Engineer: The target is a lipoprotein from Cyanophyceae, possibly a single domain of it: MKLTLKALWSLPLLLAACGGGTPSVADAEAALCGAIDDFGSSLAAYGQLTADSTVDELQTAREDVVSSYEAMKTAANTVQDARIVGVETAYADLQRTVDGISGRDTLGEAATQVSESLATVQTAREQLYSDLSCP

The starting nanobody, numbered sequentially along its chain, is: DVQLQESGGGLVQAGGSLRLSCAASGSLSSFFSVGWWRQAPGKEREFVARINKYGKIKLADSVKGRFTISIDSAENTLALQMNRLKPEDTAVYYCFAKSKTAYWGQGTQVTVSS

In silico complex, binder last:
Amino acid sequence: MKLTLKALWSLPLLLAACGGGTPSVADAEAALCGAIDDFGSSLAAYGQLTADSTVDELQTAREDVVSSYEAMKTAANTVQDARIVGVETAYADLQRTVDGISGRDTLGEAATQVSESLATVQTAREQLYSDLSCP
Amino acid sequence: DVQLQESGGGLVQAGGSLRLSCAASGSLSSFFSVGWWRQAPGKEREFVARINKYGKIKLADSVKGRFTISIDSAENTLALQMNRLKPEDTAVYYCFAKSKTAYWGQGTQVTVSS
């Protein structure tokens, strides 16, 4: 009887664990690896847009890049921010490239600038994935 | 707030199969990534499988070749087909869905007997 009462008293601790969201260090590292993968997928989808893409496709791809980047930053804050710096630097350069596109640029000039910056972000992301030994 | 509900867990002999399902109160297509984690008694929760909105699939090395993850868009369910089950696969299996926030199911018990 007393053991069952002590087990019932322990239920509040199990309820905190029963939320299914009690992360360990290993969970946080795996979550970061997943977020880096998702960011890579969103970058690839953004890079596949063409002049024939719809406004909805463009907007969705932009939103996916932003949200996956922010999710990756949040996951990195839980583990170790210093290794994400290369990706952050490349992403800031991509943002500046997109912001700097002039109405005087040809479509070819704009596409080339974005493609180069995008590839730099993907290279930095791949290096981060490798540095973390992500599966 | 999104609710996830796992089903399909149970007891199975080694070498057997189970199919887990996860139903969501919101559209699964609205999430960036959905998948499965598991937790064995006395162990940390570990990644099993995920699929993202672009169809990219990732499986843990320990389940490659035995487990398959899929989304049924018409039924709005996430599935995990588990074949050639081993006693080491015994765990509580959790569905997850992620966008800006991660949502988790309550879990379903899978027990694989020798």
């Amino acid at each position: 009887m007393k053991l069952t009462l002590k087990a019932l008293w322990s239920l509040p601790l199990l309820l905190a664990a029963c939320g299914g969201g009690t992360p360990s260090v290993a969970d946080a590292e795996a979550a970061l690896c997943g977020a880096i993968d998702d960011f890579g997928s969103s970058l690839a989808a953004y890079g596949q847009l063409t002049a024939d893409s719809t406004v909805d496709e463009l907007q969705t791809a932009r939103e996916d890049v932003v949200s996956s980047y922010e999710a990756m930053k949040t996951a990195a804050n839980t583990v170790q921010d210093a290794r994400i710096v290369g990706v952050e630097t490349a992403y800031a350069d991509l943002q500046r490239t997109v912001d700097g596109i002039s109405g005087r640029d040809t479509l070819g000039e704009a596409a080339t600038q974005v493609s180069e910056s995008l590839a730099t972000v993907q290279t930095a992301r791949e290096q981060l994935y490798s540095d973390l030994s992500c599966p | 707030d999104v609710q996830l509900q796992e089903s399909g867990g149970g007891l199975v002999q080694a070498g057997g199969s189970l199919r887990l399902s996860c139903a969501a109160s919101g559209s699964l297509s609205s999430f960036f990534s959905v998948g499965w984690w598991r937790q064995a008694p006395g162990k940390e929760r570990e990644f099993v499988a995920r699929i993202n909105k672009y169809g990219k699939i990732k499986l843990a090395d320990s389940v490659k070749g035995r487990f398959t993850i899929s989304i049924d868009s018409a039924e709005n369910t996430l599935a995990l087909q588990m074949n050639r089950l081993k006693p080491e696969d015994t765990a509580v299996y959790y569905c997850f869905a992620k966008s800006k926030t991660a949502y988790w199911g309550q879990g379903t018990q899978v027990t694989v007997s020798s």

Analyst: Every structure and change in binding here is computed, not measured.

Engineer: The first step is p.Arg50Gly/p.Lys58Arg, in the binder's CDR2. What happens?

Analyst: Predicted binding is essentially unchanged, so the starting design remains the running best. Glycine gives up Arg50's contact with target Gly34 and its salt bridge to target Asp37. The pose shifts, and Arg58 pairs with Asp37 in place of Lys58's hydrogen bond to the backbone of target Pro135. One positive charge may be standing in for another.

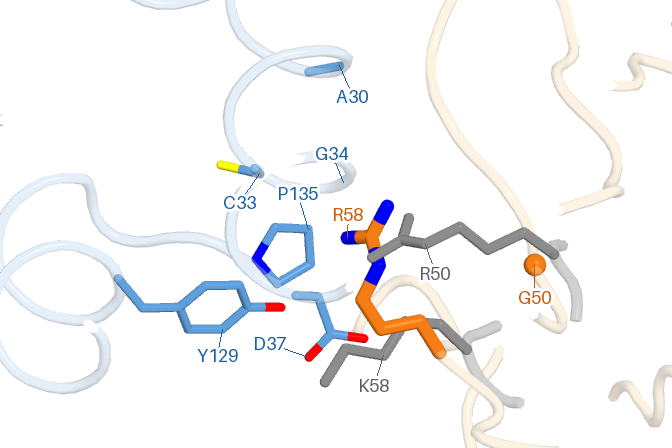
Mutations p.Arg50Gly/p.Lys58Arg near target Gly34, Asp37 and Pro135, with old side chains gray, new ones orange and target residues blue. These views use one predicted model apiece and draw its polar contacts as dashes; the text counts only contacts that most of the models share.

Engineer: What about p.Lys53Asn/p.Tyr54Lys, in the same loop?

Analyst: It scores below the running best. Binder Lys53 normally forms a salt bridge with target Asp64, while Tyr54 hydrogen-bonds to that aspartate and lies against target Ser41, Ser42 and Ala45. The variant cannot be placed reliably, so blaming the loss of those interactions is an inference.

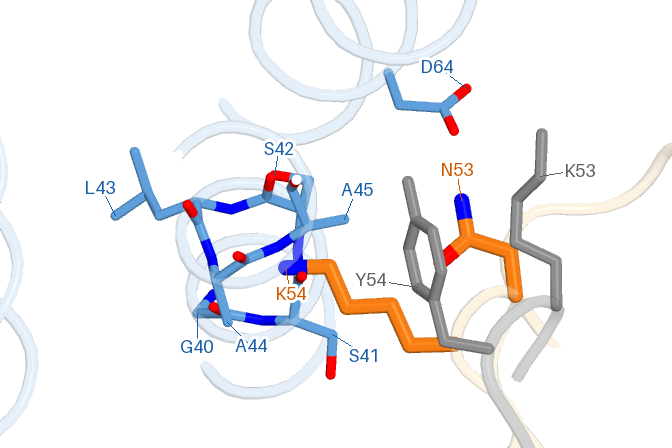
Mutations p.Lys53Asn/p.Tyr54Lys laid onto the earlier pose, near target Ser41, Ala45 and Asp64.

Engineer: And p.Lys56Ser/p.Lys98Gln, in CDR2 and CDR3?

Analyst: That is a large predicted gain, and both mutations enter the running best. The lysines' salt bridges to target Asp37 and Asp38 go. Ser56 has no lasting contact, and Gln98 only grazes target Ala31, Asp38 and Ala71. Binder Lys58 now pairs with Asp37 and Phe47 meets target Pro135, while Trp37 and Glu44 leave target Asp27 and Ser24. Shedding the lysines may let the binder settle better, though neither mutation can be credited alone.

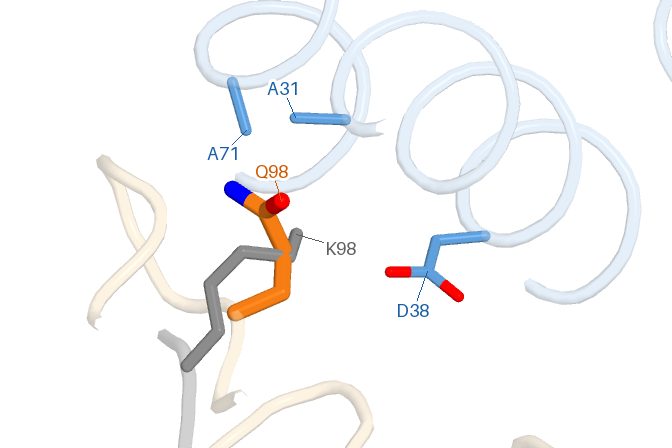
Mutation p.Lys98Gln beside target Ala31, Asp38 and Ala71.

Engineer: How does p.Phe32Val/p.Tyr54Glu, in CDR1 and CDR2, fare?

Analyst: It is predicted to weaken binding greatly, and no dependable pose emerges. Binder Phe32 ordinarily spans the target's helical residues Asp38, Ser42, Asp64 and Ser68. Valine probably lacks that reach, while glutamate would bring a negative charge close to Asp64.

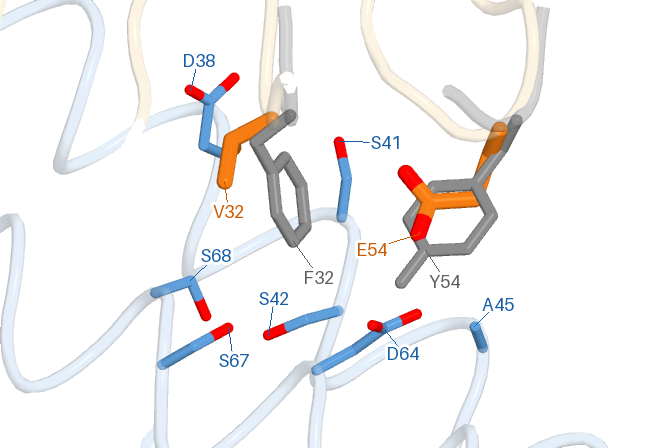
Mutations p.Phe32Val/p.Tyr54Glu laid onto the earlier pose, near target Asp38, Ser42 and Asp64.

Engineer: What does p.Phe32Asn/p.Thr101Gly do?

Analyst: Predicted binding is sharply reduced. Of the phenylalanine's target partners, Asn32 keeps only Asp38. Binder position 101, in CDR3, has no persistent contact either way. The lost packing is the likelier cause, although glycine could also loosen its loop.

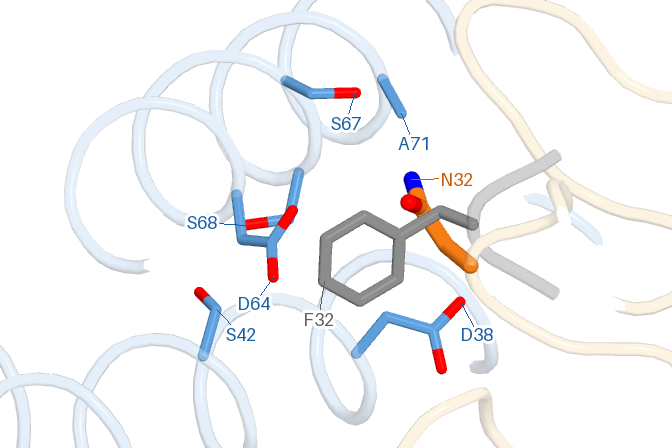
Mutation p.Phe32Asn among target Asp38, Ser42, Asp64 and Ser68.

Engineer: Next is p.Phe31Ala/p.Tyr54Asn/p.Gln98Phe, with a mutation in each CDR.

Analyst: It scores far below the running best, with no trustworthy pose. Binder Phe31 has no stable target contact to lose, and Gln98 has only light ones. Asparagine probably cannot reproduce Tyr54's packing or reach target Asp64, but the three effects cannot be separated.

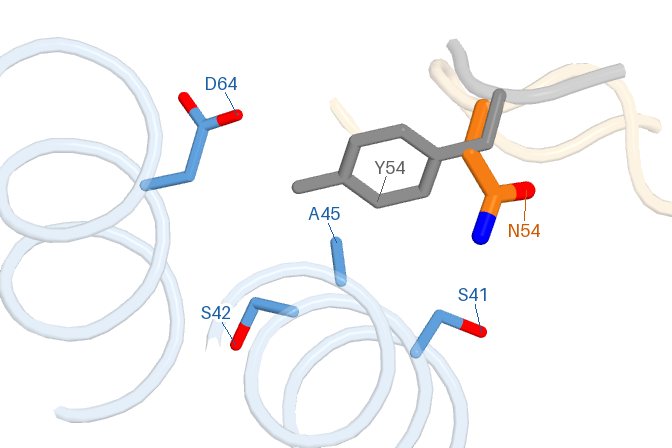
Mutation p.Tyr54Asn laid onto the earlier pose, near target Ser41, Ser42, Ala45 and Asp64.

Engineer: What comes of p.Arg50Tyr/p.Lys58Asn?

Analyst: A large predicted loss. In the running best, both binder residues form salt bridges with target Asp37, and Lys58 also hydrogen-bonds to target Tyr129 and the Pro135 backbone. The variant's placement is uncertain, but neutral replacements would leave Asp37 without these charge partners.

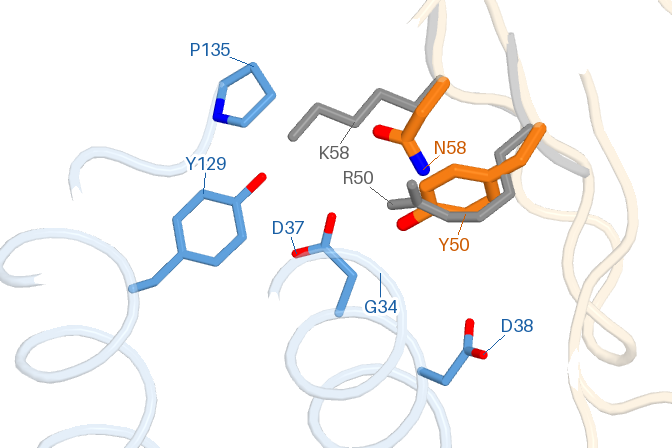
Mutations p.Arg50Tyr/p.Lys58Asn laid onto the earlier pose, near target Asp37, Tyr129 and Pro135.

Engineer: And p.Phe32His/p.Lys53Arg?

Analyst: It underperforms in silico. Binder Arg53 preserves the salt bridge to target Asp64. His32 keeps target Asp38 and Ser68 and adds a hydrogen bond to Ser67, but no longer rests against Ser42 or Asp64. The polar ring's new bond may not repay the lost nonpolar packing.

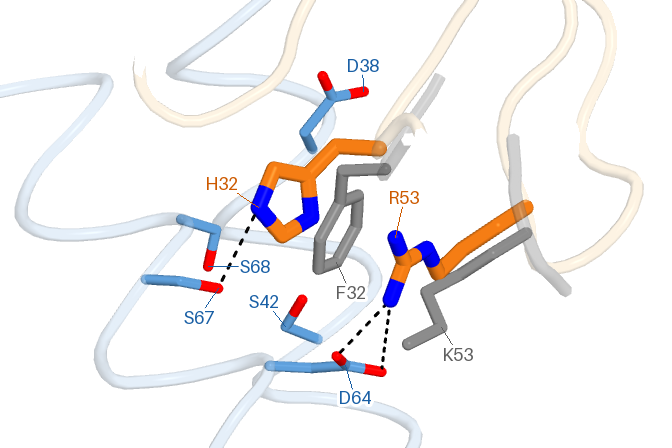
Mutations p.Phe32His/p.Lys53Arg beside target Asp38, Asp64, Ser67 and Ser68.

Engineer: What if the pairing is p.Phe32His/p.Gln98Phe?

Analyst: Predicted binding falls steeply, and the pose is too uncertain to read. The drop exceeds that of the previous histidine variant, suggesting that a bulky ring at binder position 98 fits poorly near target Ala31 and Asp38. The two variants also differ at binder position 53, so this is tentative.

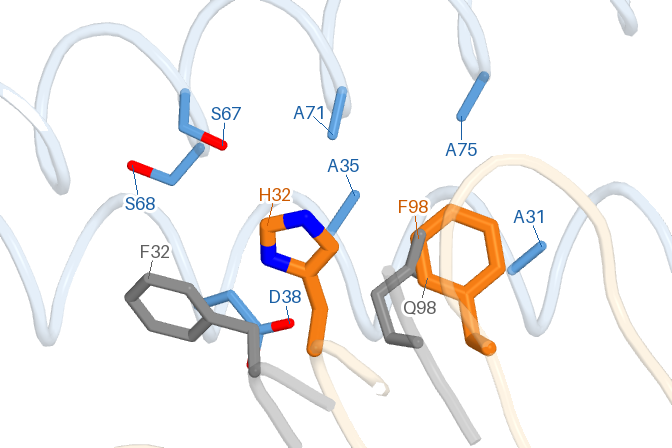
Mutations p.Phe32His/p.Gln98Phe near target Ala31, Asp38, Ser68 and Ala71.

Engineer: How about p.Tyr54Phe/p.Lys58Tyr, both in CDR2?

Analyst: It is predicted to weaken binding substantially. No reliable pose shows why, but phenylalanine lacks the hydroxyl that tyrosine offers target Asp64, and Tyr58 cannot replace lysine's salt bridge to target Asp37. Either could matter.

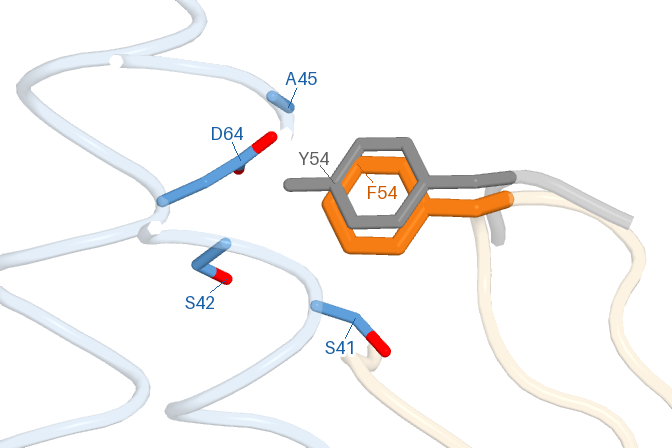
Mutation p.Tyr54Phe beside target Ser41, Ser42, Ala45 and Asp64.

Engineer: And p.Tyr54Phe/p.Ser99Ile, with the second mutation in CDR3?

Analyst: This also scores far below the running best. Phe54 retains the ring's packing but loses the hydrogen bond to target Asp64. Ile99, like serine, only brushes target Ala71, and binder Phe32 trades target Ser42 for Ser67. The tyrosine hydroxyl looks important, though it is not tested alone.

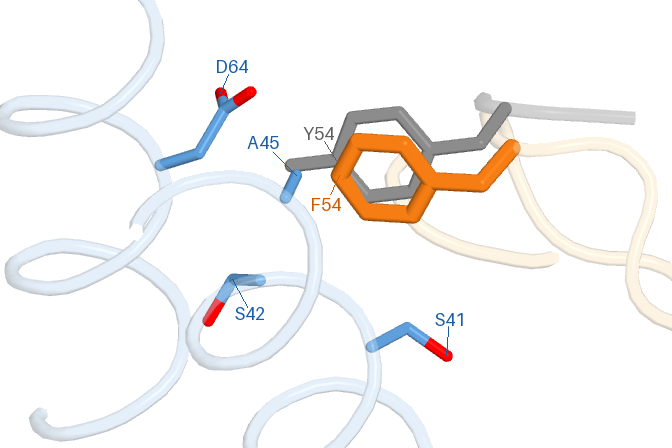
Mutation p.Tyr54Phe with target Ser41, Ser42, Ala45 and Asp64.

Engineer: What follows from p.Phe32Thr/p.Ala102Ile, in CDR1 and CDR3?

Analyst: A large predicted loss. Thr32 reaches only target Asp38. The pose shifts, with binder Ile102 and Gln98 settling against target Ala31, while Lys53 loses its packing against target Asp64 and Lys58 its hydrogen bond to target Pro135. The added CDR3 contact apparently cannot offset these losses.

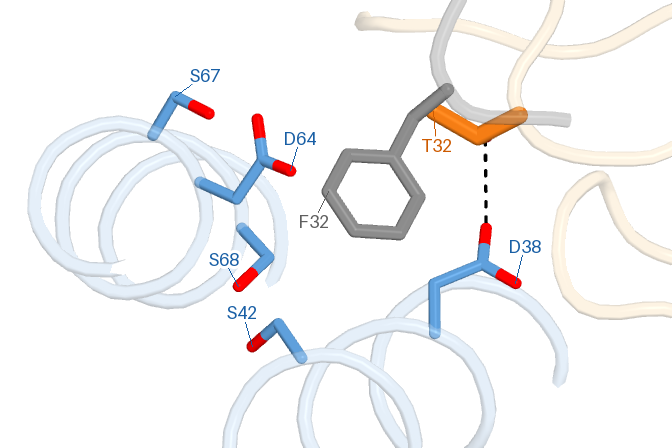
Mutation p.Phe32Thr among target Asp38, Ser42, Asp64 and Ser68.

Engineer: Where does p.Phe32Asn/p.Lys58Arg land?

Analyst: It scores below the running best. Asn32 again touches only target Asp38. Arg58 keeps the salt bridge to target Asp37 and leans on Tyr129, but lysine's hydrogen bonds disappear, as does binder Arg45's packing against target Asp27. Reduced coverage at position 32 is again a plausible cause.

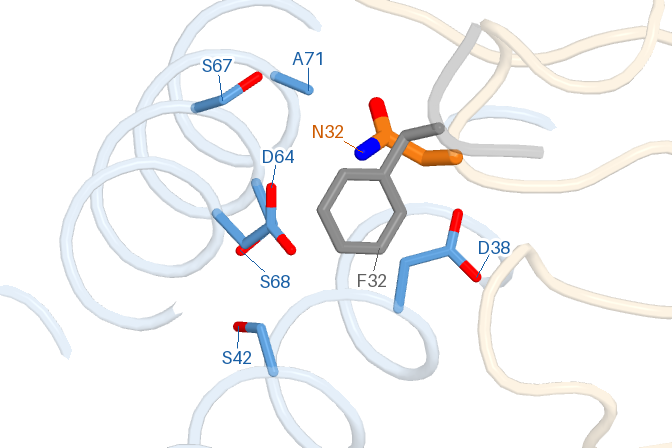
Mutation p.Phe32Asn near target Asp38, Asp64, Ser67 and Ser68.

Engineer: What about p.Tyr54Glu/p.Thr101Ser?

Analyst: Predicted binding is greatly reduced, without a credible pose. Binder Thr101 has no regular target partner and serine is a mild substitution, so suspicion falls on Glu54. It removes the ring and would set one carboxylate against another at target Asp64.

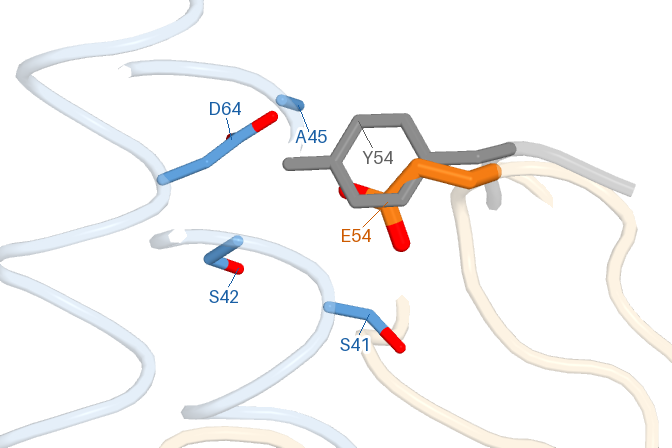
Mutation p.Tyr54Glu beside target Ser41, Ser42, Ala45 and Asp64.

Engineer: And p.Lys100Asn/p.Ala102Trp, both in CDR3?

Analyst: It outperforms the running best in silico, and both mutations carry forward. Where Ala102 merely skims target Ala31, Trp102 spreads over Pro23, Ala28, Ala31, Ala75 and Thr78. Those small, largely nonpolar side chains plausibly suit a broad indole ring. Asn100 hardly meets target Ala71. Binder Gln98 gains hydrogen bonds to the backbone of target Ala31 and Ala35, while Arg45 loses packing against target Asp27. Tryptophan makes the most visible change, but its effect is not isolated.

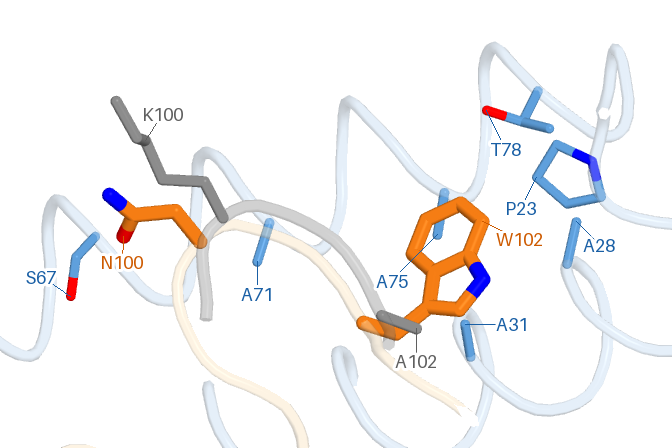
Mutations p.Lys100Asn/p.Ala102Trp near target Pro23, Ala28, Ala31, Ala71, Ala75 and Thr78.

Engineer: How does p.Arg50Ser/p.Lys58Arg/p.Ser99Thr compare?

Analyst: It scores far lower and cannot be positioned with confidence. In the running best, binder Arg50 hydrogen-bonds to the backbone of target Gly34 and pairs with Asp37 and Asp38, a network serine is unlikely to sustain. The first step tolerates losing Arg50 alongside p.Lys58Arg, so any compensation seems to depend on the rest of the sequence.

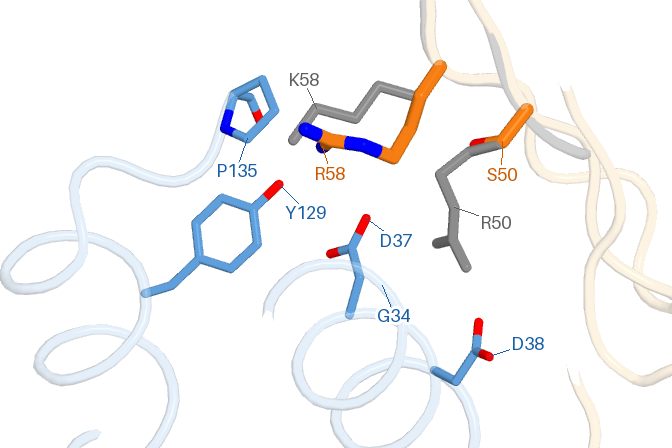
Mutations p.Arg50Ser/p.Lys58Arg laid onto the earlier pose, near target Gly34, Asp37, Asp38 and Tyr129.

Engineer: What does p.Phe32Lys/p.Asn52Gln do, in CDR1 and CDR2?

Analyst: It brings a large predicted loss and an unresolved pose. Lysine might seem suited to target Asp38 and Asp64, but burying a charge in place of a nonpolar ring can be costly. The longer glutamine may also disturb binder Asn52's hydrogen bond to target Ser41.

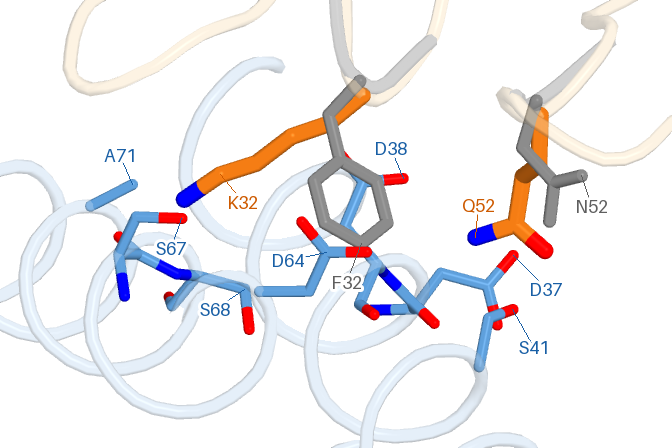
Mutations p.Phe32Lys/p.Asn52Gln laid onto the earlier pose, near target Asp38, Ser41 and Asp64.

Engineer: And p.Phe32Leu/p.Phe96Leu/p.Ser99Asn, in CDR1 and CDR3?

Analyst: It is predicted to strengthen binding and becomes the running best. Leu32 spans target Asp38, Asp64, Ser67 and Ser68, suggesting that nonpolar reach matters more than aromaticity. Leu96 eases away from target Ala31, and Asn99 lightly touches target Ser67, Ser68 and Ala71. Binder Asn100 now rests on Ser67 and makes a backbone-to-backbone hydrogen bond with Ala71. Binder Gln98 moves from target Ala35 to Gly34, and Arg50 loses its bridge to Asp38. CDR3 may sit better, but the gain belongs to the mutations jointly.

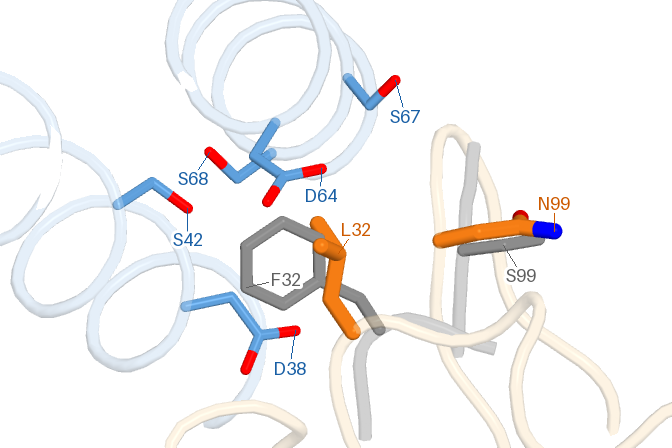
Mutations p.Phe32Leu/p.Ser99Asn near target Asp38, Asp64, Ser67 and Ser68.

Engineer: Which design is best overall?

Analyst: The one carrying p.Phe32Leu/p.Lys56Ser/p.Phe96Leu/p.Lys98Gln/p.Ser99Asn/p.Lys100Asn/p.Ala102Trp. It scores far above the start, with a confidently predicted interface. Its sequence is: DVQLQESGGGLVQAGGSLRLSCAASGSLSSFLSVGWWRQAPGKEREFVARINKYGSIKLADSVKGRFTISIDSAENTLALQMNRLKPEDTAVYYCLAQNNTWYWGQGTQVTVSS

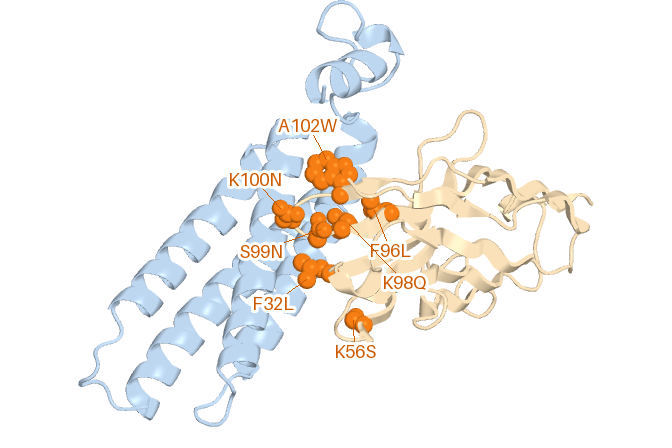
The whole final complex, with the target pale blue, the binder pale orange and side chains that differ from the start as orange spheres.

Engineer: So what does this target want from a binder?

Analyst: The predictions favor well-placed partners for its aspartates: positive side chains at binder positions 50 and 58 for target Asp37, and at 53 for target Asp64. They favor tyrosine at 54, with its ring against target Ser41 and Ala45 and its hydroxyl toward Asp64. Binder Ser33 and Asn52 add hydrogen bonds to target Asp38 and Ser41, and framework Arg45 pairs with target Asp27.

They also favor leucine or phenylalanine at binder position 32, tryptophan at 102 over the target's alanine-rich patch, and neutral polar residues at 56 and 98 to 100. Because every step combines mutations, these preferences are inferred.

They disfavor short, polar or charged residues at 32, every replacement tried for Tyr54, phenylalanine at 98, and removing both positive charges at 50 and 58. Even on this acidic surface, they prefer the design without lysines at 56 and 98, so a salt bridge is not automatically worth keeping.